Designing a minibinder against an Alistipes transcriptional regulator

The target is a transcriptional regulator from Alistipes, possibly a single domain of it: MKHETSPEKRLAEWERLAEIIRRSGLSINAFALRIGLPRGENLYRIRRGANGISRDLAERIHARYPQYSIRWLLSGDEQE

The starting minibinder is: QDFEDDADFYRYTYYYYRYYFYYYARLLGVDVGVDEFNESTTRTLITIARNNTDIDDDTLLDIIDFLEDLLFYLRRL

Predicted structure:
């Protein structure tokens, strides 16, 4: 039986991502380009709840914005 | 795309949005002129995309999300 993804988890992931994008001052596609993505569609899909934050995405965000830990991006948990 | 400074990034971002604006207009069957990269035409394209029956739903959602993001971008130019 296929496990259904939690809407609460998806919303929390989008809320963390949305706050980062808001702080950057960039439009969604501009943010995607800034962190090295070729296009912004994955970010739209996260907004729509279709995708979560992948480790690859978290690594790209952290590489450009080191203030956001990969752990916090993936789980919402503060490090240390 | 690695960018050495912010000016190159903003220039690339402008042409990225411009490129996909015309690309998606073409996919939607709309012939847009050289001076039509603007908010008004973008709103018209959103309406056309929402009424499109030929393109698969996932692609239409991505197109609509792009155009709505473009509205946000254009308001900040």

All structures and changes in binding described here are computational predictions, unconfirmed by measurement.

Round 1 makes the binder changes Y20R, Y24K, D62Y and R76N. In the first helix, Y20 rests against target R39, and Y24 hydrogen-bonds to target R39 and E41. In the third, D62 forms salt bridges with target R45 and R48, and R76 bonds to the backbone of target G25. The changes are predicted to weaken binding greatly, and the variant cannot be placed reliably on the target. Adding positive charge and removing an acid probably suits this arginine-rich surface poorly. The starting design remains the parent sequence, the best so far and the basis for the next round.

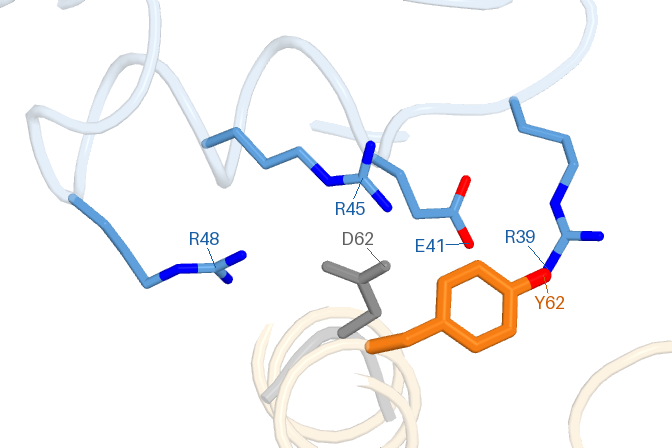
D62Y laid onto the parent's pose, with the old side chain in gray, the new one in orange and target R39, E41, R45 and R48 in blue. In every panel, a dashed line is a polar contact in that particular model; the text goes by what most predictions agree on, which may be fewer bonds.

Round 2 combines F3Y, L61G, D65N and F72I. Binder F3 grazes target L33, L61 lies against target R48, and F72 against target S27. D65 contacts target Y44 and pairs with R47 and R48. The variant is predicted to be a severely compromised binder and is dropped. No dependable complex emerges. Asparagine cannot form salt bridges and glycine tends to destabilize helices, so either could contribute.

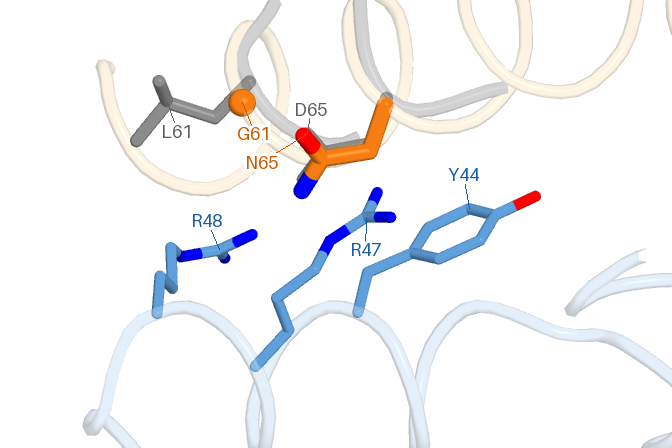
D65N and L61G with target Y44, R47 and R48.

Round 3 introduces Q1E, F9Y, G33S and F66A. The binder's loop residues Q1 and G33 make no steady target contact, while F9 sits against target L26, A30, L33 and R34, and F66 against target Y44. Incorporating these changes is expected to reduce affinity sharply, so the parent stays. The binding geometry becomes uncertain. A hydroxyl at a largely nonpolar patch and the loss of the F66 ring are both plausible costs.

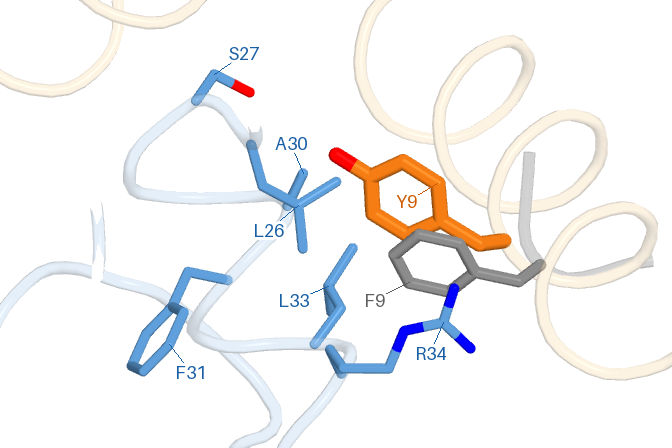
F9Y laid onto the parent's pose, with target L26, A30, L33 and R34.

Round 4 tests L70A, at a third-helix position with no steady target contact. The change is predicted to strengthen binding and enters the parent sequence. A70 also stays clear of the target, but binder Y17 gains a hydrogen bond to the backbone of target A30. The smaller side chain may let the binder's helices settle differently, an indirect effect.

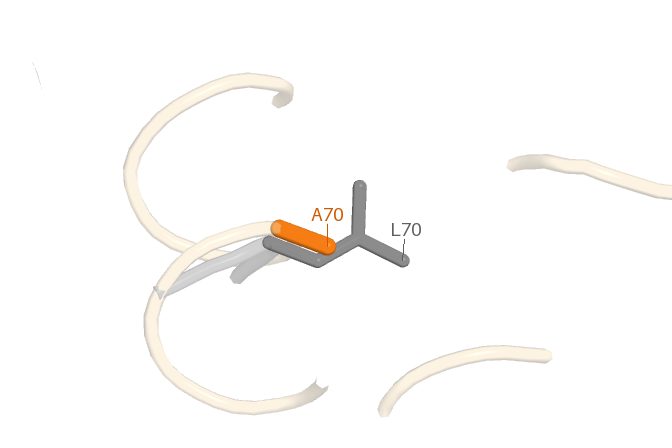
L70A, with no target residue close enough to be drawn.

Round 5 tests Y12R, replacing a first-helix ring that lies against target L33. The variant is modelled as a much poorer binder and is set aside. R12 only brushes L33, and binder Y20 loses target R39, although binder D69 gains contact and a hydrogen bond with target Y44. Reduced cover of L33 may be costly with these particular neighboring residues.

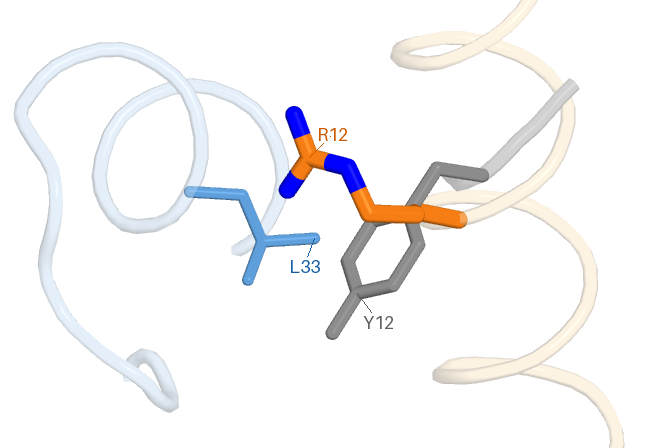
Y12R with target L33.

Round 6 combines D5S and V32P in the binder's loops with Y22I in its first helix. None of the original residues steadily touches the target. Incorporating them is expected to lower affinity greatly, and the parent is kept. The replacements make no steady contact either, yet binder D6 loses its salt bridge to target R34 while D69 gains contact with target Y44. The cause is probably indirect, and the contacts do not reveal which change is responsible.

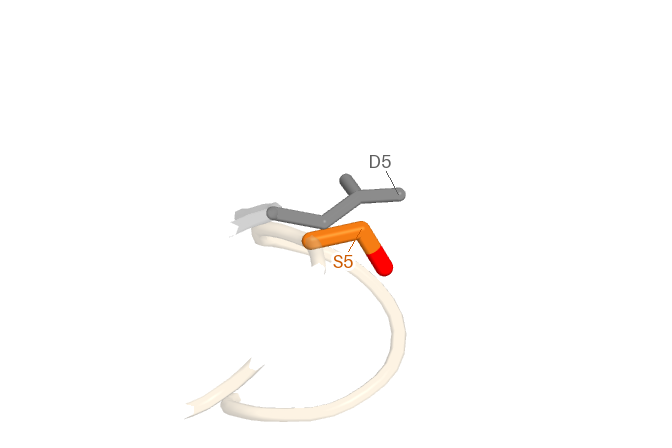
D5S, with no target residue close enough to be drawn.

Round 7 joins Y12R with T13V and Y17L in the first helix. Y12 touches target L33, and T13 touches target A30 and L33. Y17 lies against target N29 and hydrogen-bonds to S27 and the backbone of N29 and A30. Together the changes are predicted to strengthen binding, and all pass into the parent sequence.

R12 again only skims L33, V13 keeps the threonine's contacts, and L17 retains N29 without the hydrogen bonds. Elsewhere, binder Y10 reaches target L26, Y16 bonds to the backbone of target G40, and D69 bonds to target S27. Valine has a methyl where threonine has a hydroxyl, which plausibly suits the nonpolar A30 and L33, and leucine may let the helix sit differently. Since Y12R alone fared badly, the gain seems to depend on T13V, L17 or both.

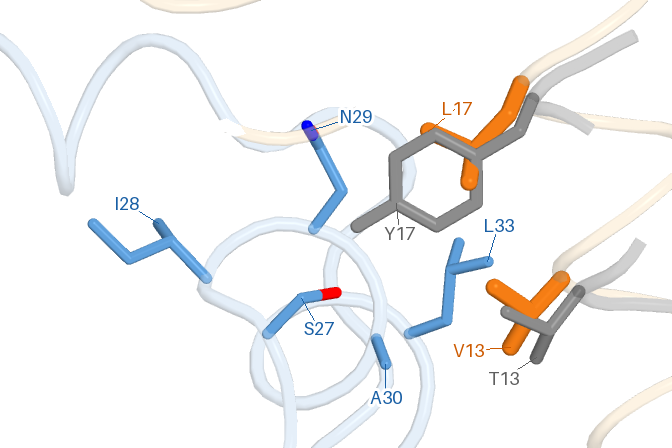
Y17L and T13V with target S27, I28, N29, A30 and L33.

Round 8 makes F9Y, L61V and F72Y. Binder F9 contacts target A30, L33 and R34, L61 meets target R48 through contact and a backbone hydrogen bond, and F72 touches target S27. The variant is predicted to be a far weaker binder and is discarded. Its position on the target is unresolved. F9Y recurs from round 3, casting suspicion on the hydroxyl, but valine's poor fit to helices could also matter.

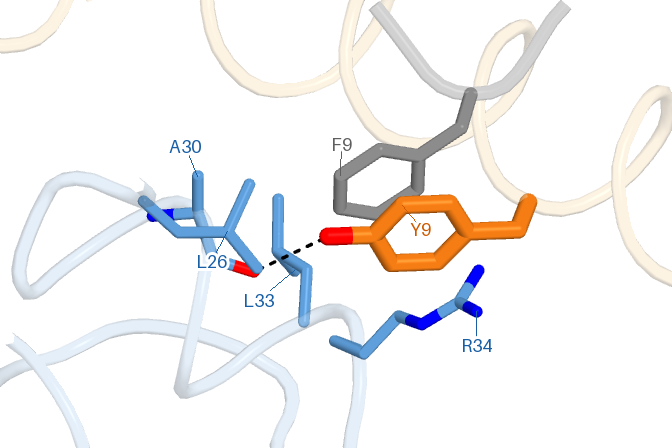
F9Y with target L26, A30, L33 and R34.

Round 9 introduces V13P, Y16H and F66V. Binder V13 covers target A30 and L33, and F66 touches target Y44. Y16 spans target N29, L33 and R39 and bonds to the G40 backbone. Incorporating the set is expected to cut affinity steeply, leaving the parent in place. No trustworthy arrangement is found. Proline likely disrupts the first helix, and the smaller side chains at 16 and 66 offer less surface.

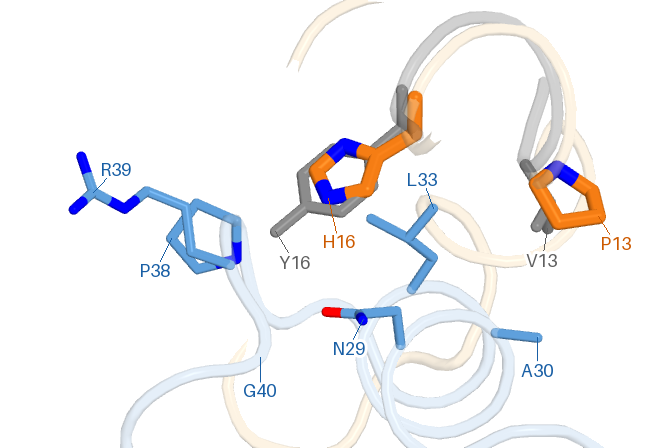
Y16H and V13P laid onto the parent's pose, with target N29, A30, L33, R39 and G40.

Round 10 combines R12V, L17Y and Y20K, at binder residues that respectively graze target L33, touch N29 and touch R39. The changes are predicted to weaken binding greatly and are not kept. V12 has no steady contact, Y17 regains hydrogen bonds to target S27 and N29, and K20 forms a salt bridge with target E41. However, binder Y16 loses target R39 and G40, and L61 loses its hydrogen bond to target R48. The new polar contacts apparently fail to repay the disturbance around them.

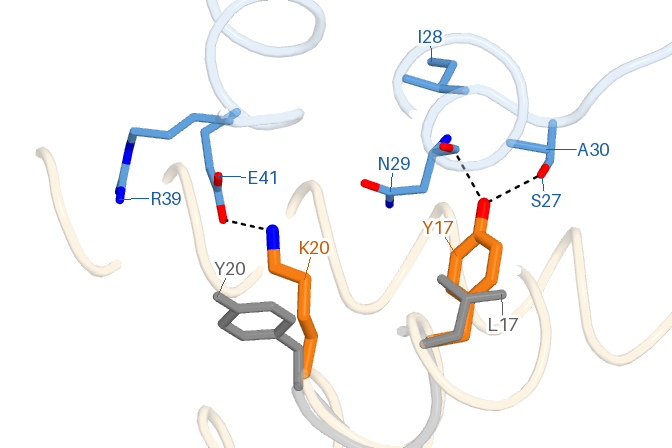
L17Y and Y20K with target S27, N29, R39 and E41.

Round 11 tests D6E, at the first-helix acid that pairs with target R34. The variant is modelled as about equivalent to the parent, which is retained. E6 makes the same salt bridge, suggesting that this site accepts either length of acidic side chain.

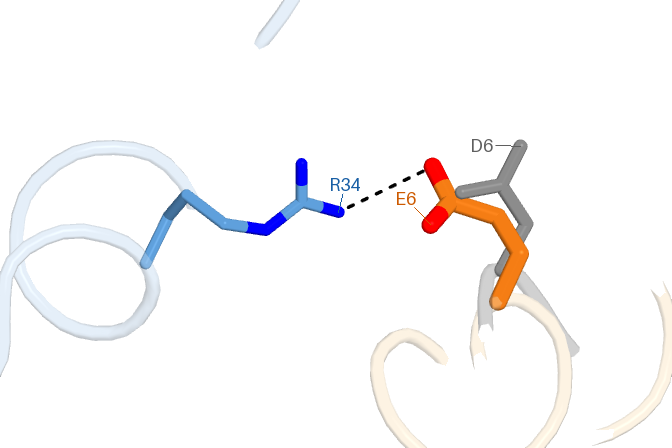
D6E with target R34.

Round 12 makes R12Y, Y20R, Y24K and R76N. Binder R12 brushes target L33, Y20 rests on target R39, and Y24 and R76 hydrogen-bond to target E41 and the G25 backbone, respectively. Incorporating these changes is expected to reduce affinity greatly, and they are dropped. The model gives no reliable complex. Unlike round 1, this variant keeps D62, so repulsion between target R39 and the new positive side chains is a plausible shared cause.

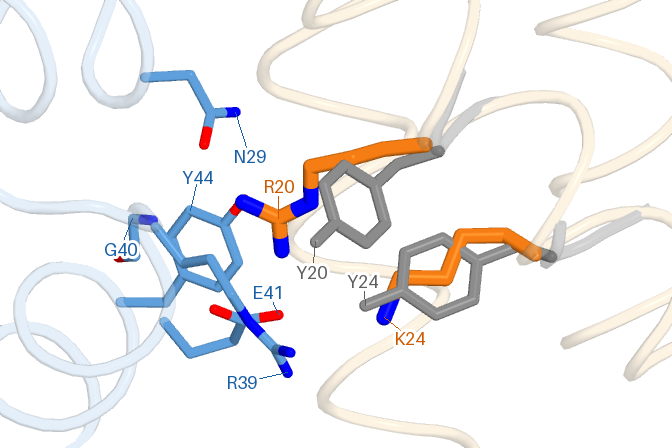
Y20R and Y24K laid onto the parent's pose, with target R39, G40 and E41.

Round 13 places L61I, D62E, D65E and Y73F in the third helix. L61 contacts target R48, D62 pairs with target R45 and R48, D65 touches target Y44 and pairs with R47 and R48, and Y73 grazes target S27. The changes are predicted to weaken binding, so the parent stands. E65 keeps Y44 and R48 but loses R47, while E62 forms no salt bridge. I61 only skims R48, and F73 still grazes S27. Binder Y20, Y24 and F66 also lose contacts. Charge is conserved, so side-chain length and shape probably matter here.

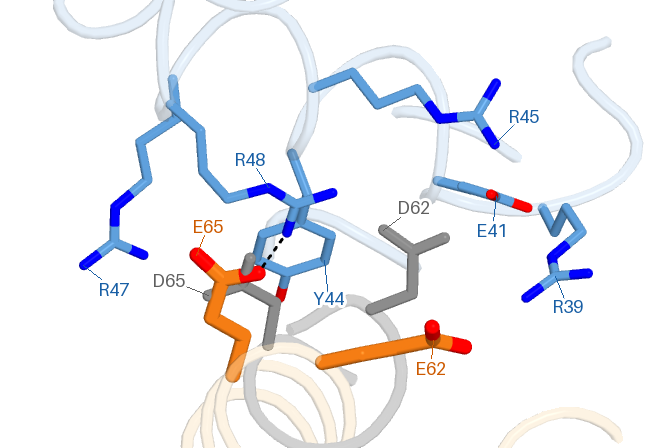
D65E and D62E with target R39, Y44, R45, R47 and R48.

Round 14 combines D5S, D6E, Y23K and V32P. Of these binder residues, only D6 steadily engages the target, at R34. The variant is predicted to be an improved binder and becomes the parent sequence. E6 keeps the salt bridge, the other replacements stay off the target, and binder L61 loses its backbone hydrogen bond to target R48. The contacts do not explain the gain. D5S and V32P are evidently tolerable here, which points toward Y22I in round 6, although other positions differ too.

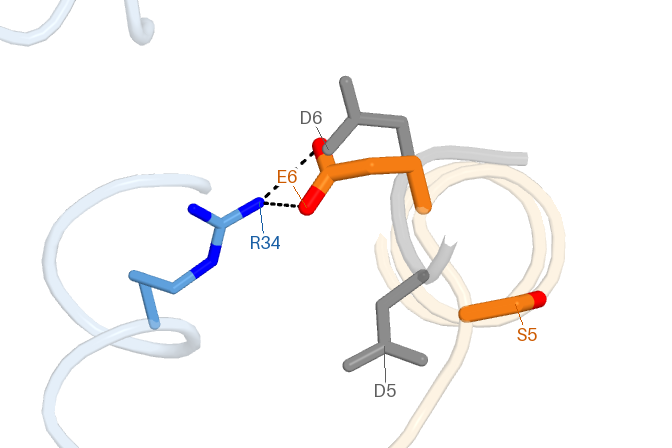
D6E and D5S with target R34.

Round 15 tests D69Q in the third helix. D69 nestles against target S27, I28 and N29, hydrogen-bonding to S27, N29 and the backbone of I28 and N29. Incorporating glutamine is expected to reduce affinity sharply, and the change is rejected. Q69 keeps the I28 backbone bond and touches target Y44, but loses S27 and N29, while binder Y16 also loses its bond to N29. A short carboxylate likely fits the backbone NH groups at the start of this target helix better than a longer, neutral amide.

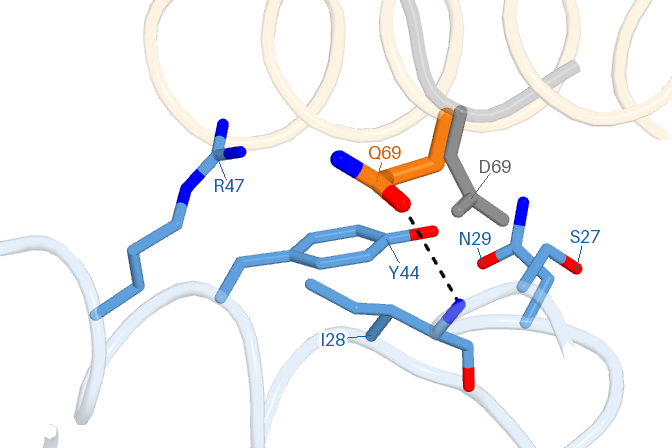
D69Q with target S27, I28, N29 and Y44.

Round 16 tests D69P, replacing the same aspartate and its bonds to target S27, I28 and N29. The change is predicted to weaken binding greatly, so D69 stays. The variant has no well-defined placement. Proline's side chain cannot accept those hydrogen bonds and probably distorts the binder's helix as well.

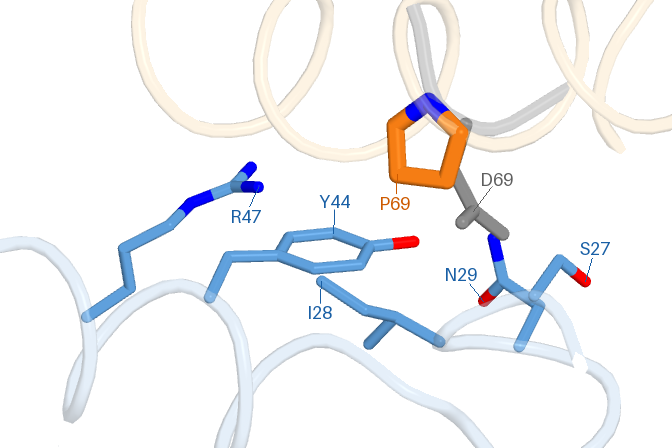
D69P laid onto the parent's pose, with target S27, I28 and N29.

Round 17 makes V34E, D62Y and R76N. Binder V34 lies in a loop without steady target contact, D62 pairs with target R45 and R48, and R76 now only grazes target G25. The variant is modelled as a severely compromised binder and is not adopted. E34 and N76 make no steady contact. Y62 leans on target E41 and Y44 without the salt bridges, and binder Y20, Y24 and F66 lose contacts. As in round 13, losing the D62 charge pairs is a likely contributor.

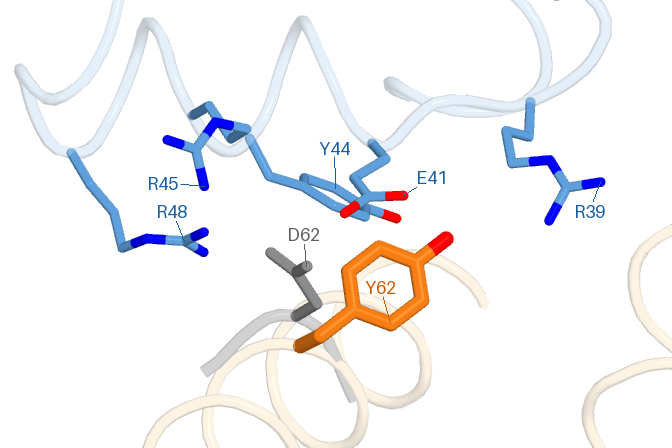
D62Y with target E41, Y44, R45 and R48.

The best design is the round 14 variant, carrying D5S, D6E, Y12R, T13V, Y17L, Y23K, V32P and L70A. It is predicted to bind far better than the starting design, with a confidently modelled interface: QDFESEADFYRRVYYYLRYYFYKYARLLGVDPGVDEFNESTTRTLITIARNNTDIDDDTLLDIIDFLEDALFYLRRL

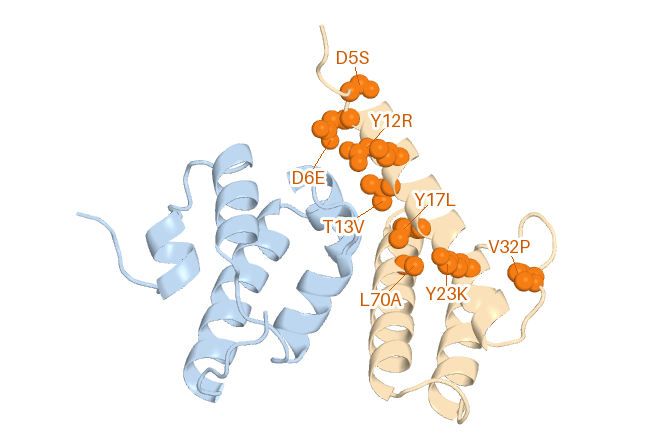
The final complex, with the target in pale blue, the binder in pale orange and side chains that differ from the start as orange spheres.

The predictions favor a binder that meets this target with acids on its third helix and nonpolar and aromatic side chains on its first. The clearest preference is aspartate at binder position 69, bonded to target S27, I28 and N29. Aspartates at 62 and 65 pair with target R45, R47 and R48, while either aspartate or glutamate at 6 serves target R34.

On evidence from combined changes, the models also favor F9 and V13 over target A30 and L33, L17 against N29, and tyrosines at 16, 20 and 24 along N29, R39, G40 and E41. Binder Y10, L61, F66 and F72 complete the contact with target L26, R48, Y44 and S27, respectively, and alanine is preferred to leucine just outside the interface at 70. The predictions argue against positive side chains near target R39, lengthening or neutralizing the third-helix aspartates, and placing proline within either binding helix.